Design review of a minibinder against the CUB domain of Drosophila cubilin homolog

The target is a CUB domain of the cubilin homolog from Drosophila melanogaster.

Target sequence: CGQTIIVDETMFDYIQMSRQAARNESCLWVFQAVEPNKRIIFTPTHVKLREDANQQYPTEGDCLNVGVKIYEGTEPQGTPRLKFCRSHPPALISNGQALTVSVPLQLVEEFQGHYMTM

Starting binder sequence: NHIVIPDVKNPTPRQVTAVIRKANRAIRRYQNDPRPIVRALARMVAKYRDRLIRYRRQLRETSGRERRIARRKARNTRRKVFFLIGVIKQQ

In silico complex, binder last:
Amino acid sequence: CGQTIIVDETMFDYIQMSRQAARNESCLWVFQAVEPNKRIIFTPTHVKLREDANQQYPTEGDCLNVGVKIYEGTEPQGTPRLKFCRSHPPALISNGQALTVSVPLQLVEEFQGHYMTM
Amino acid sequence: NHIVIPDVKNPTPRQVTAVIRKANRAIRRYQNDPRPIVRALARMVAKYRDRLIRYRRQLRETSGRERRIARRKARNTRRKVFFLIGVIKQQ
Repeated sequence: CGQTIIVDETMFDYIQMSRQAARNESCLWVFQAVEPNKRIIFTPTHVKLREDANQQYPTEGDCLNVGVKIYEGTEPQGTPRLKFCRSHPPALISNGQALTVSVPLQLVEEFQGHYMTM
Repeated sequence: NHIVIPDVKNPTPRQVTAVIRKANRAIRRYQNDPRPIVRALARMVAKYRDRLIRYRRQLRETSGRERRIARRKARNTRRKVFFLIGVIKQQ
């Protein structure tokens, strides 16, 4: 699940995670601008936790380190630029040409977000 | 502070005019913002505002396939304007 999306200047679209069973893996969405001087704007617009995750992690702080993570670049490595699990964080603008969004299937049931270049 | 992207499948020229006015207000407010990222976003809003003006003319002056294309472009560009203004407000 997830995919690599090459984003040109005409694109403004969304991703939507398909509903699926919980498992110990993450869907990865890589957004890479076609042009080297362009940046990615990404905004999550919907996040819904699974019911057992709601019970196990009653507050944002409880699931912050095991929730959705957004990384600079094309790999889900290093210190994420954003971490969240329940709240809708503000839009993130990449420093470089790409962002990677990691959505953990063990916690997250529904996820949507919008993207474009700038 | 959610970004709301209202969507109208078949925007009329009047509905496009409303978005052009919204874009003009945002450009006026943010084009001289002290933060470079806000100014860059405002310039993008201005680019899409100019496209909306062109697409509105096409909606008024064409028919058939040309109007359907203009309608689709107006819809997509309208969505971009709402999105970019939302991003500016989050800065």

All structures and binding outcomes described here are computed predictions, not measurements.

Trial 1 makes I5L in the binder's N-terminal loop and V87A in helix 3, and scores below its parent, the starting design. Leucine keeps the isoleucine's contacts with target F12 and H114. V87 rests against target I41 and A91, whereas alanine only grazes A91. Lost hydrophobic packing is a plausible cost, but either mutation could be responsible, and neither is kept.

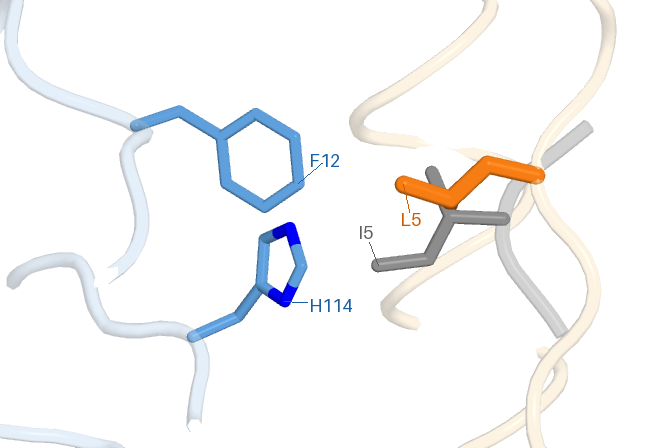
I5L beside target F12 and H114, with the old side chain in gray, the new one in orange and target residues in blue. Throughout, dashed lines are the polar contacts of just the one model drawn; the text follows the consensus of the predictions, so the two can differ.

Trial 2 combines F83V and L84Q in helix 3, and falls far below the parent. F83 lies across target F12, I41, T43 and M116, and binder L84 also meets M116. The variant cannot be placed reliably on the target. Shrinking the aromatic residue while making its neighbor polar probably undermines this largely hydrophobic patch, though the two effects are not separated.

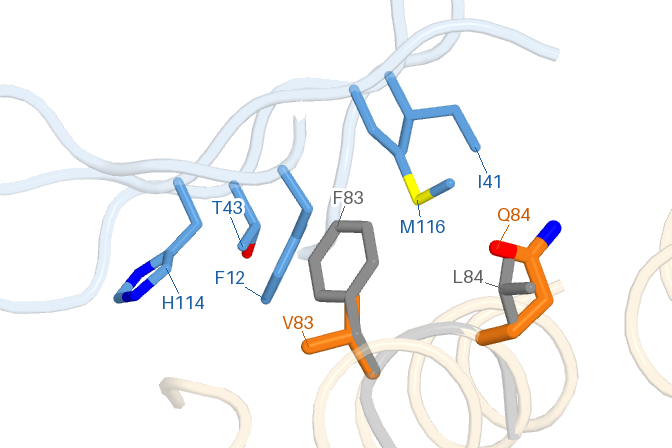
F83V and L84Q, laid onto the parent's pose, near target F12, I41, T43 and M116.

Trial 3, K80R in helix 3, scores level with the parent. Arginine preserves the lysine's hydrogen bond to the backbone of target T10 and its contact with F12, but not the one with M116. Exchanging one long cation for another brings no evident benefit, so the parent stays.

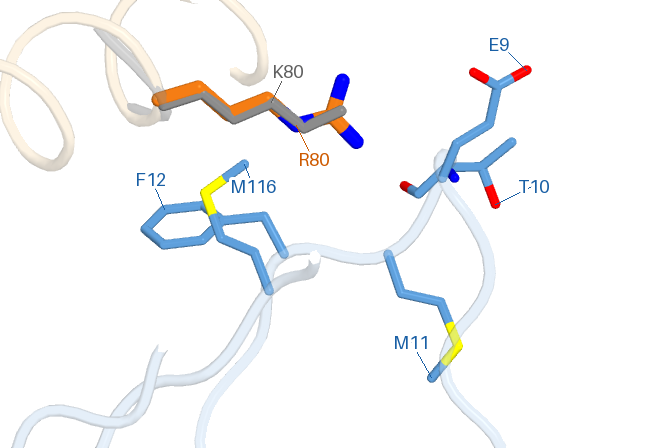
K80R among target T10, F12 and M116.

In trial 4, H2L in the N-terminal loop scores about the same as the parent and is not kept. Histidine both touches target H88 and forms a hydrogen bond with it, while leucine only touches it. This suggests that the hydrogen bond adds little.

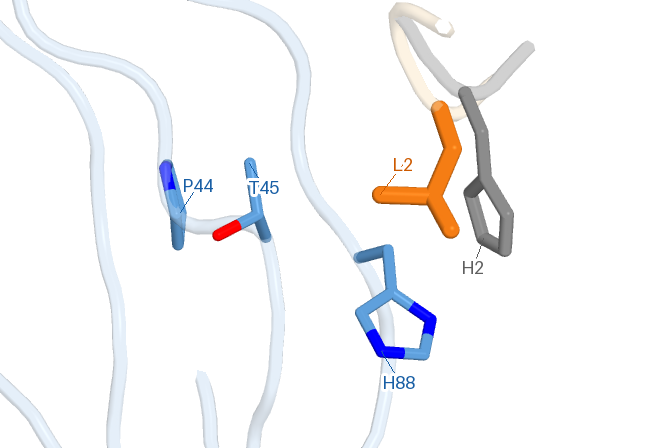
H2L near target P44, T45 and H88.

Trial 5 makes K80M and scores above the parent. Methionine gives up the hydrogen bond to the target T10 backbone and nestles against T10, F12 and M116. Helix 2 also engages target E9: binder K47 and R51 form salt bridges with it, and binder Y48 bonds to its backbone. A flexible, uncharged side chain probably suits the nonpolar surroundings better than lysine or arginine, and the new polar contacts may add to the gain. K80M is carried forward.

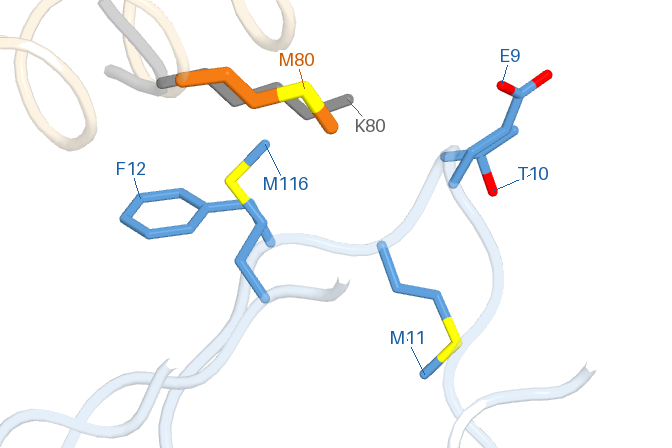
K80M among target E9, T10, F12 and M116.

Trial 6 pairs M44G with Y48F in helix 2, and the result is far below the new parent. Glycine loses the methionine's contact with target M118, as does the unchanged binder I37. Phenylalanine still meets target M116 but has no hydroxyl to bond to the E9 backbone, and binder K47 ends up near the like charge of target K38. Glycine may also loosen the helix. The loss cannot be assigned to either mutation alone.

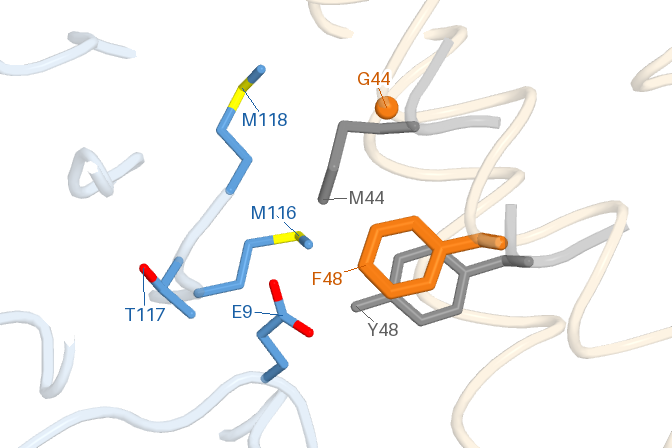
M44G and Y48F near target E9, M116 and M118.

With K47N in helix 2, trial 7 scores far below the parent. The lysine's salt bridge to target E9 disappears, and the shorter, neutral asparagine finds no lasting contact. Since this is the only mutation, the charge pair appears to be important.

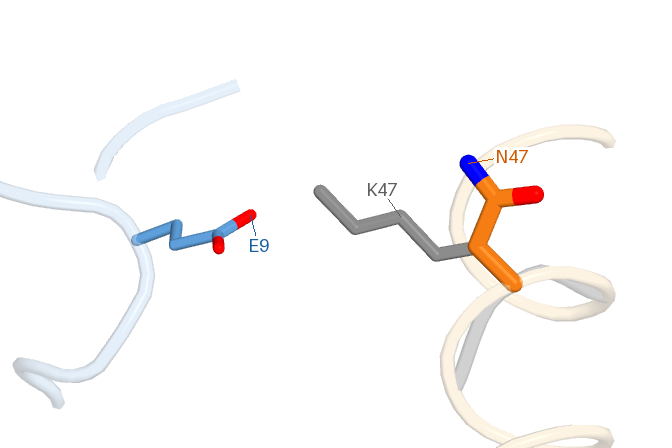
K47N beside target E9.

Trial 8 introduces N76H in helix 3 and lands far below the parent. The asparagine forms a hydrogen bond to the backbone of target T10. No dependable binding mode is predicted for the variant, so the contacts cannot show what the larger ring disturbs.

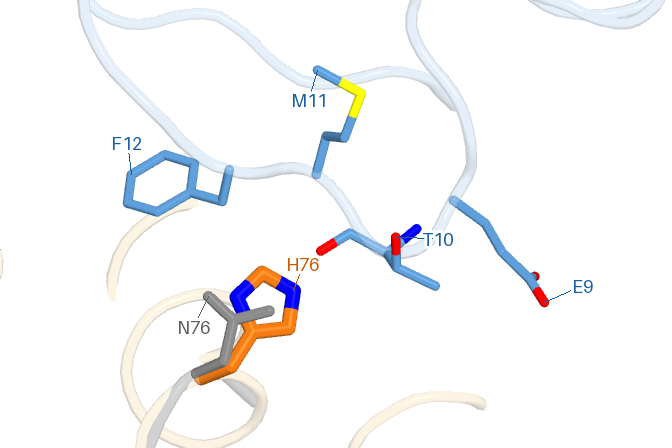
N76H, laid onto the parent's pose, near target E9, T10, M11 and F12.

Trial 9 combines N76H with I85R, also in helix 3, and scores below the parent. Here histidine keeps the bond to the target T10 backbone and leans on F12, while binder K47 lies near the positive target K38. Histidine can therefore be accommodated, although both variants containing it lose ground. Position 85 has no persistent target contact before or after, so the contacts do not explain the milder loss.

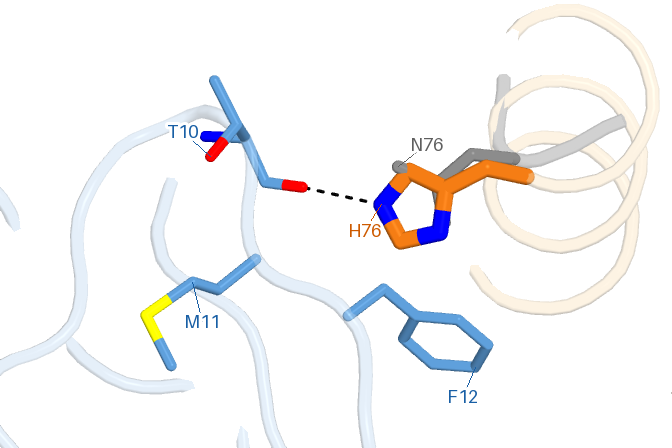
N76H near target T10, M11 and F12.

In trial 10, K47R in helix 2 and Q90R at the end of helix 3 together score far below the parent. R47 keeps the positive charge but not the salt bridge to target E9. R90 bonds to target H88, abandoning the glutamine's contact with P90 and its hydrogen bond to the A91 backbone. Binder H2 and Y48 lose their hydrogen bonds, and binder I37 leaves target M118. Charge alone may be insufficient at position 47, but Q90R could also drive this rearrangement.

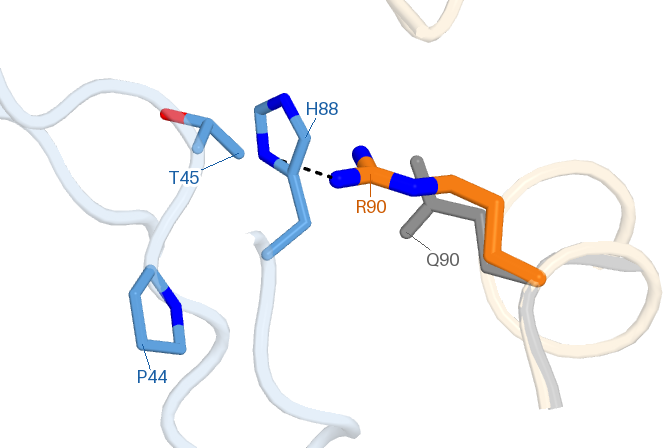
Q90R near target P44, T45 and H88, with the parent laid onto the variant's pose.

Trial 11, L41F in helix 2, comes out far below the parent. Leucine sits against target I93 and M118, and with phenylalanine the binder's placement becomes uncertain. Both residues are hydrophobic, so the ring's bulk or shape is the likely difficulty.

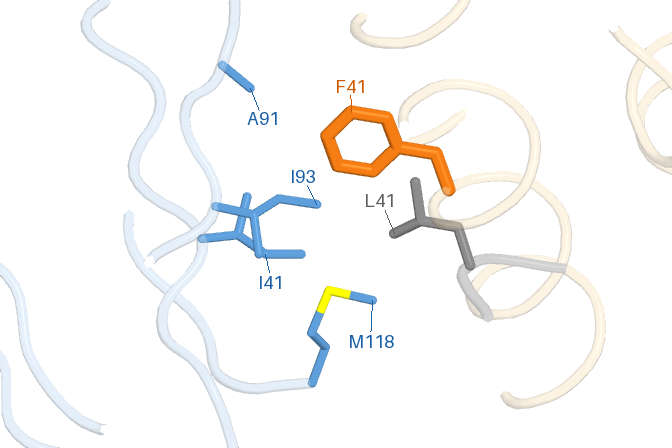
L41F near target I41, A91, I93 and M118.

Trial 12 makes M80F and scores far below the parent. Methionine fits against target T10, F12 and M116, but the variant yields no reliable complex. Taken with the lysine and arginine results, this suggests that the site favors a side chain that is flexible as well as nonpolar.

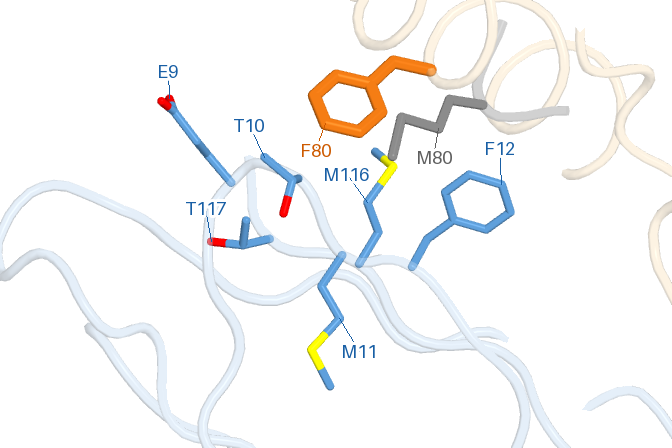
M80F among target T10, M11, F12 and M116.

Trial 13 brings A40E and M44A into helix 2, and the pair scores above the parent. A40 only brushes target M118, whereas glutamate lies against both M118 and R39 and forms a salt bridge with the arginine. A44 gives up the methionine's contact with target M118. Elsewhere, binder I37 trades target M118 for R39, and binder R79 bonds to the target F12 backbone. Binder I5 loses target H114, and binder K47 sits near target K38. The new salt bridge is a plausible source of the gain, although neither mutation is tested alone. Both are carried forward.

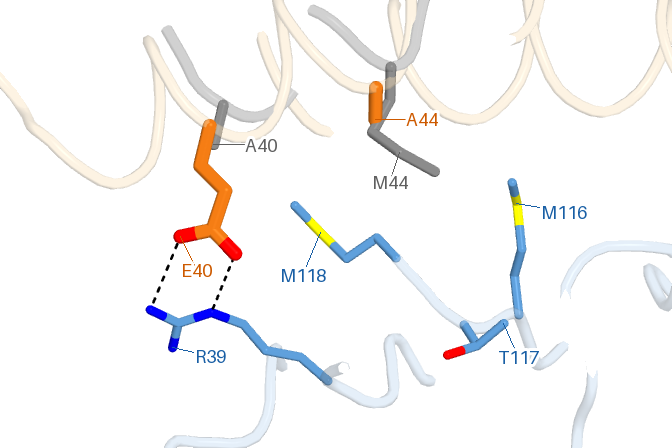
A40E and M44A near target R39, M116 and M118.

Trial 14, I37D in helix 2, scores on a par with this new parent. Isoleucine's packing against target R39 and I93 is replaced by a salt bridge to R39, and binder V87 loses touch with target I93. The added charge pair and the lost packing seem to cancel, and I37 stays.

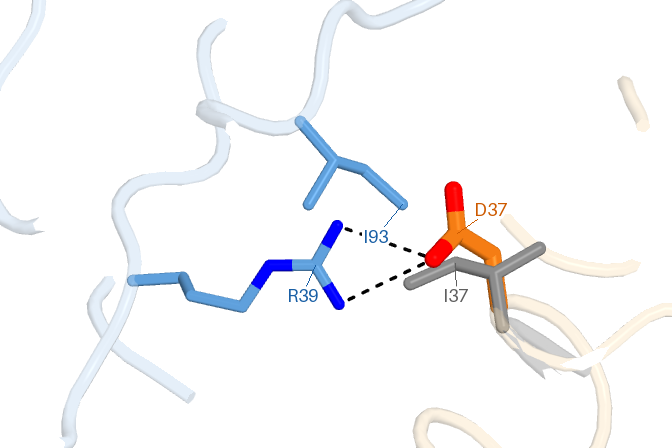
I37D beside target R39 and I93.

In trial 15, I69V in helix 3 leaves the score essentially unchanged. Neither side chain makes lasting contact with the target, so removing a methyl group here would be expected to matter little. The mutation is not kept.

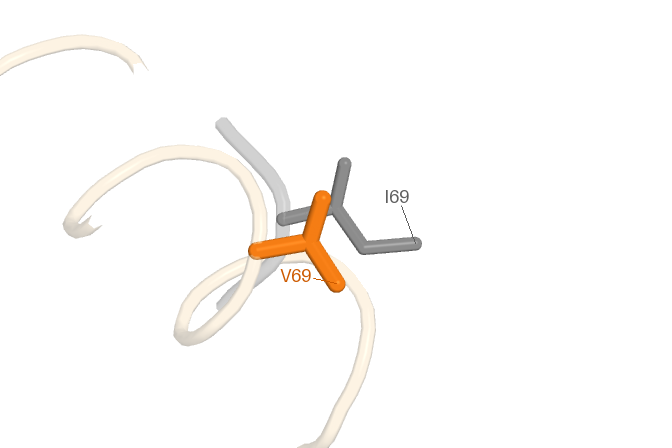
I69V, with no target residue close enough to be drawn.

Trial 16 makes I5L on its own and scores far below the parent. Leucine still touches target F12, but the binder shifts. Binder H2 reaches target Y14, and binder I3 meets target H114 through packing and a backbone hydrogen bond. Meanwhile binder I37 and E40 lose their packing against target R39, and E40 also leaves target M118. Isoleucine's branching may help set the loop's position, which would also fit the loss in trial 1.

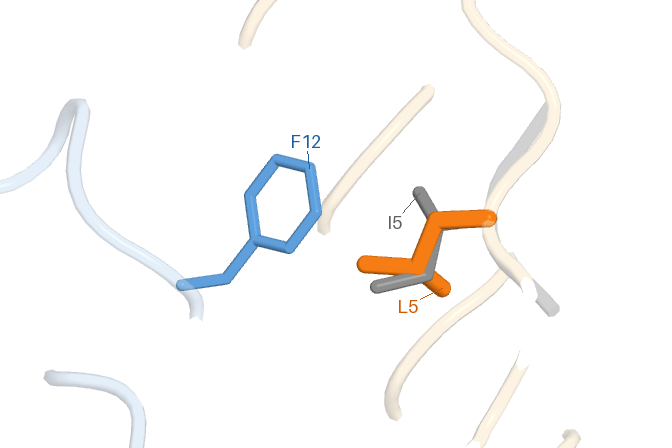
I5L beside target F12, with the parent laid onto the variant's pose.

The best design is the one from trial 13, carrying A40E, M44A and K80M. It scores far above the start, and its interface is predicted with confidence.

Best binder sequence: NHIVIPDVKNPTPRQVTAVIRKANRAIRRYQNDPRPIVRELARAVAKYRDRLIRYRRQLRETSGRERRIARRKARNTRRMVFFLIGVIKQQ

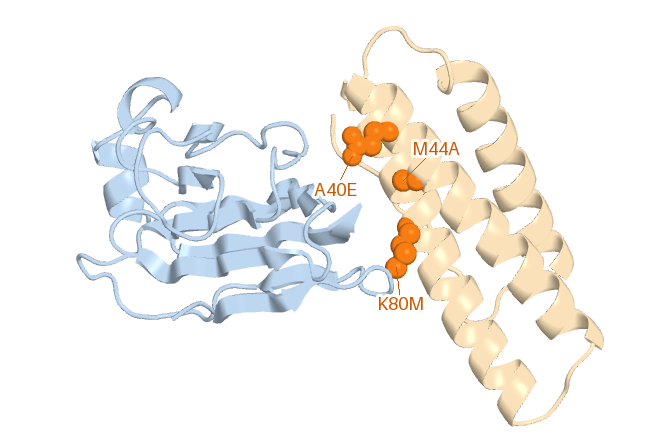
The whole final complex, with the target in pale blue, the binder in pale orange and the side chains changed by A40E, M44A and K80M as orange spheres.

The predictions favor a binder that covers target F12, I41, I93, M116 and M118 with closely fitting hydrophobic side chains. On the binder, that means a flexible methionine at 80, leucine at 41 and isoleucine at 5, along with F83, L84 and V87, which are tested only in pairs of mutations. Around this core they favor polar partners: binder K47, R51 and Y48 for target E9, N76 for the target T10 backbone, Q90 for the target A91 backbone, and E40, introduced with A44, for target R39. Binder positions 2, 37 and 69 tolerate the substitutions tried. The changes to avoid are phenylalanine at 41 or 80, a return to positive charge at 80, leucine at 5, histidine at 76 and loss of the lysine at 47, as well as the pairs F83V with L84Q and M44G with Y48F.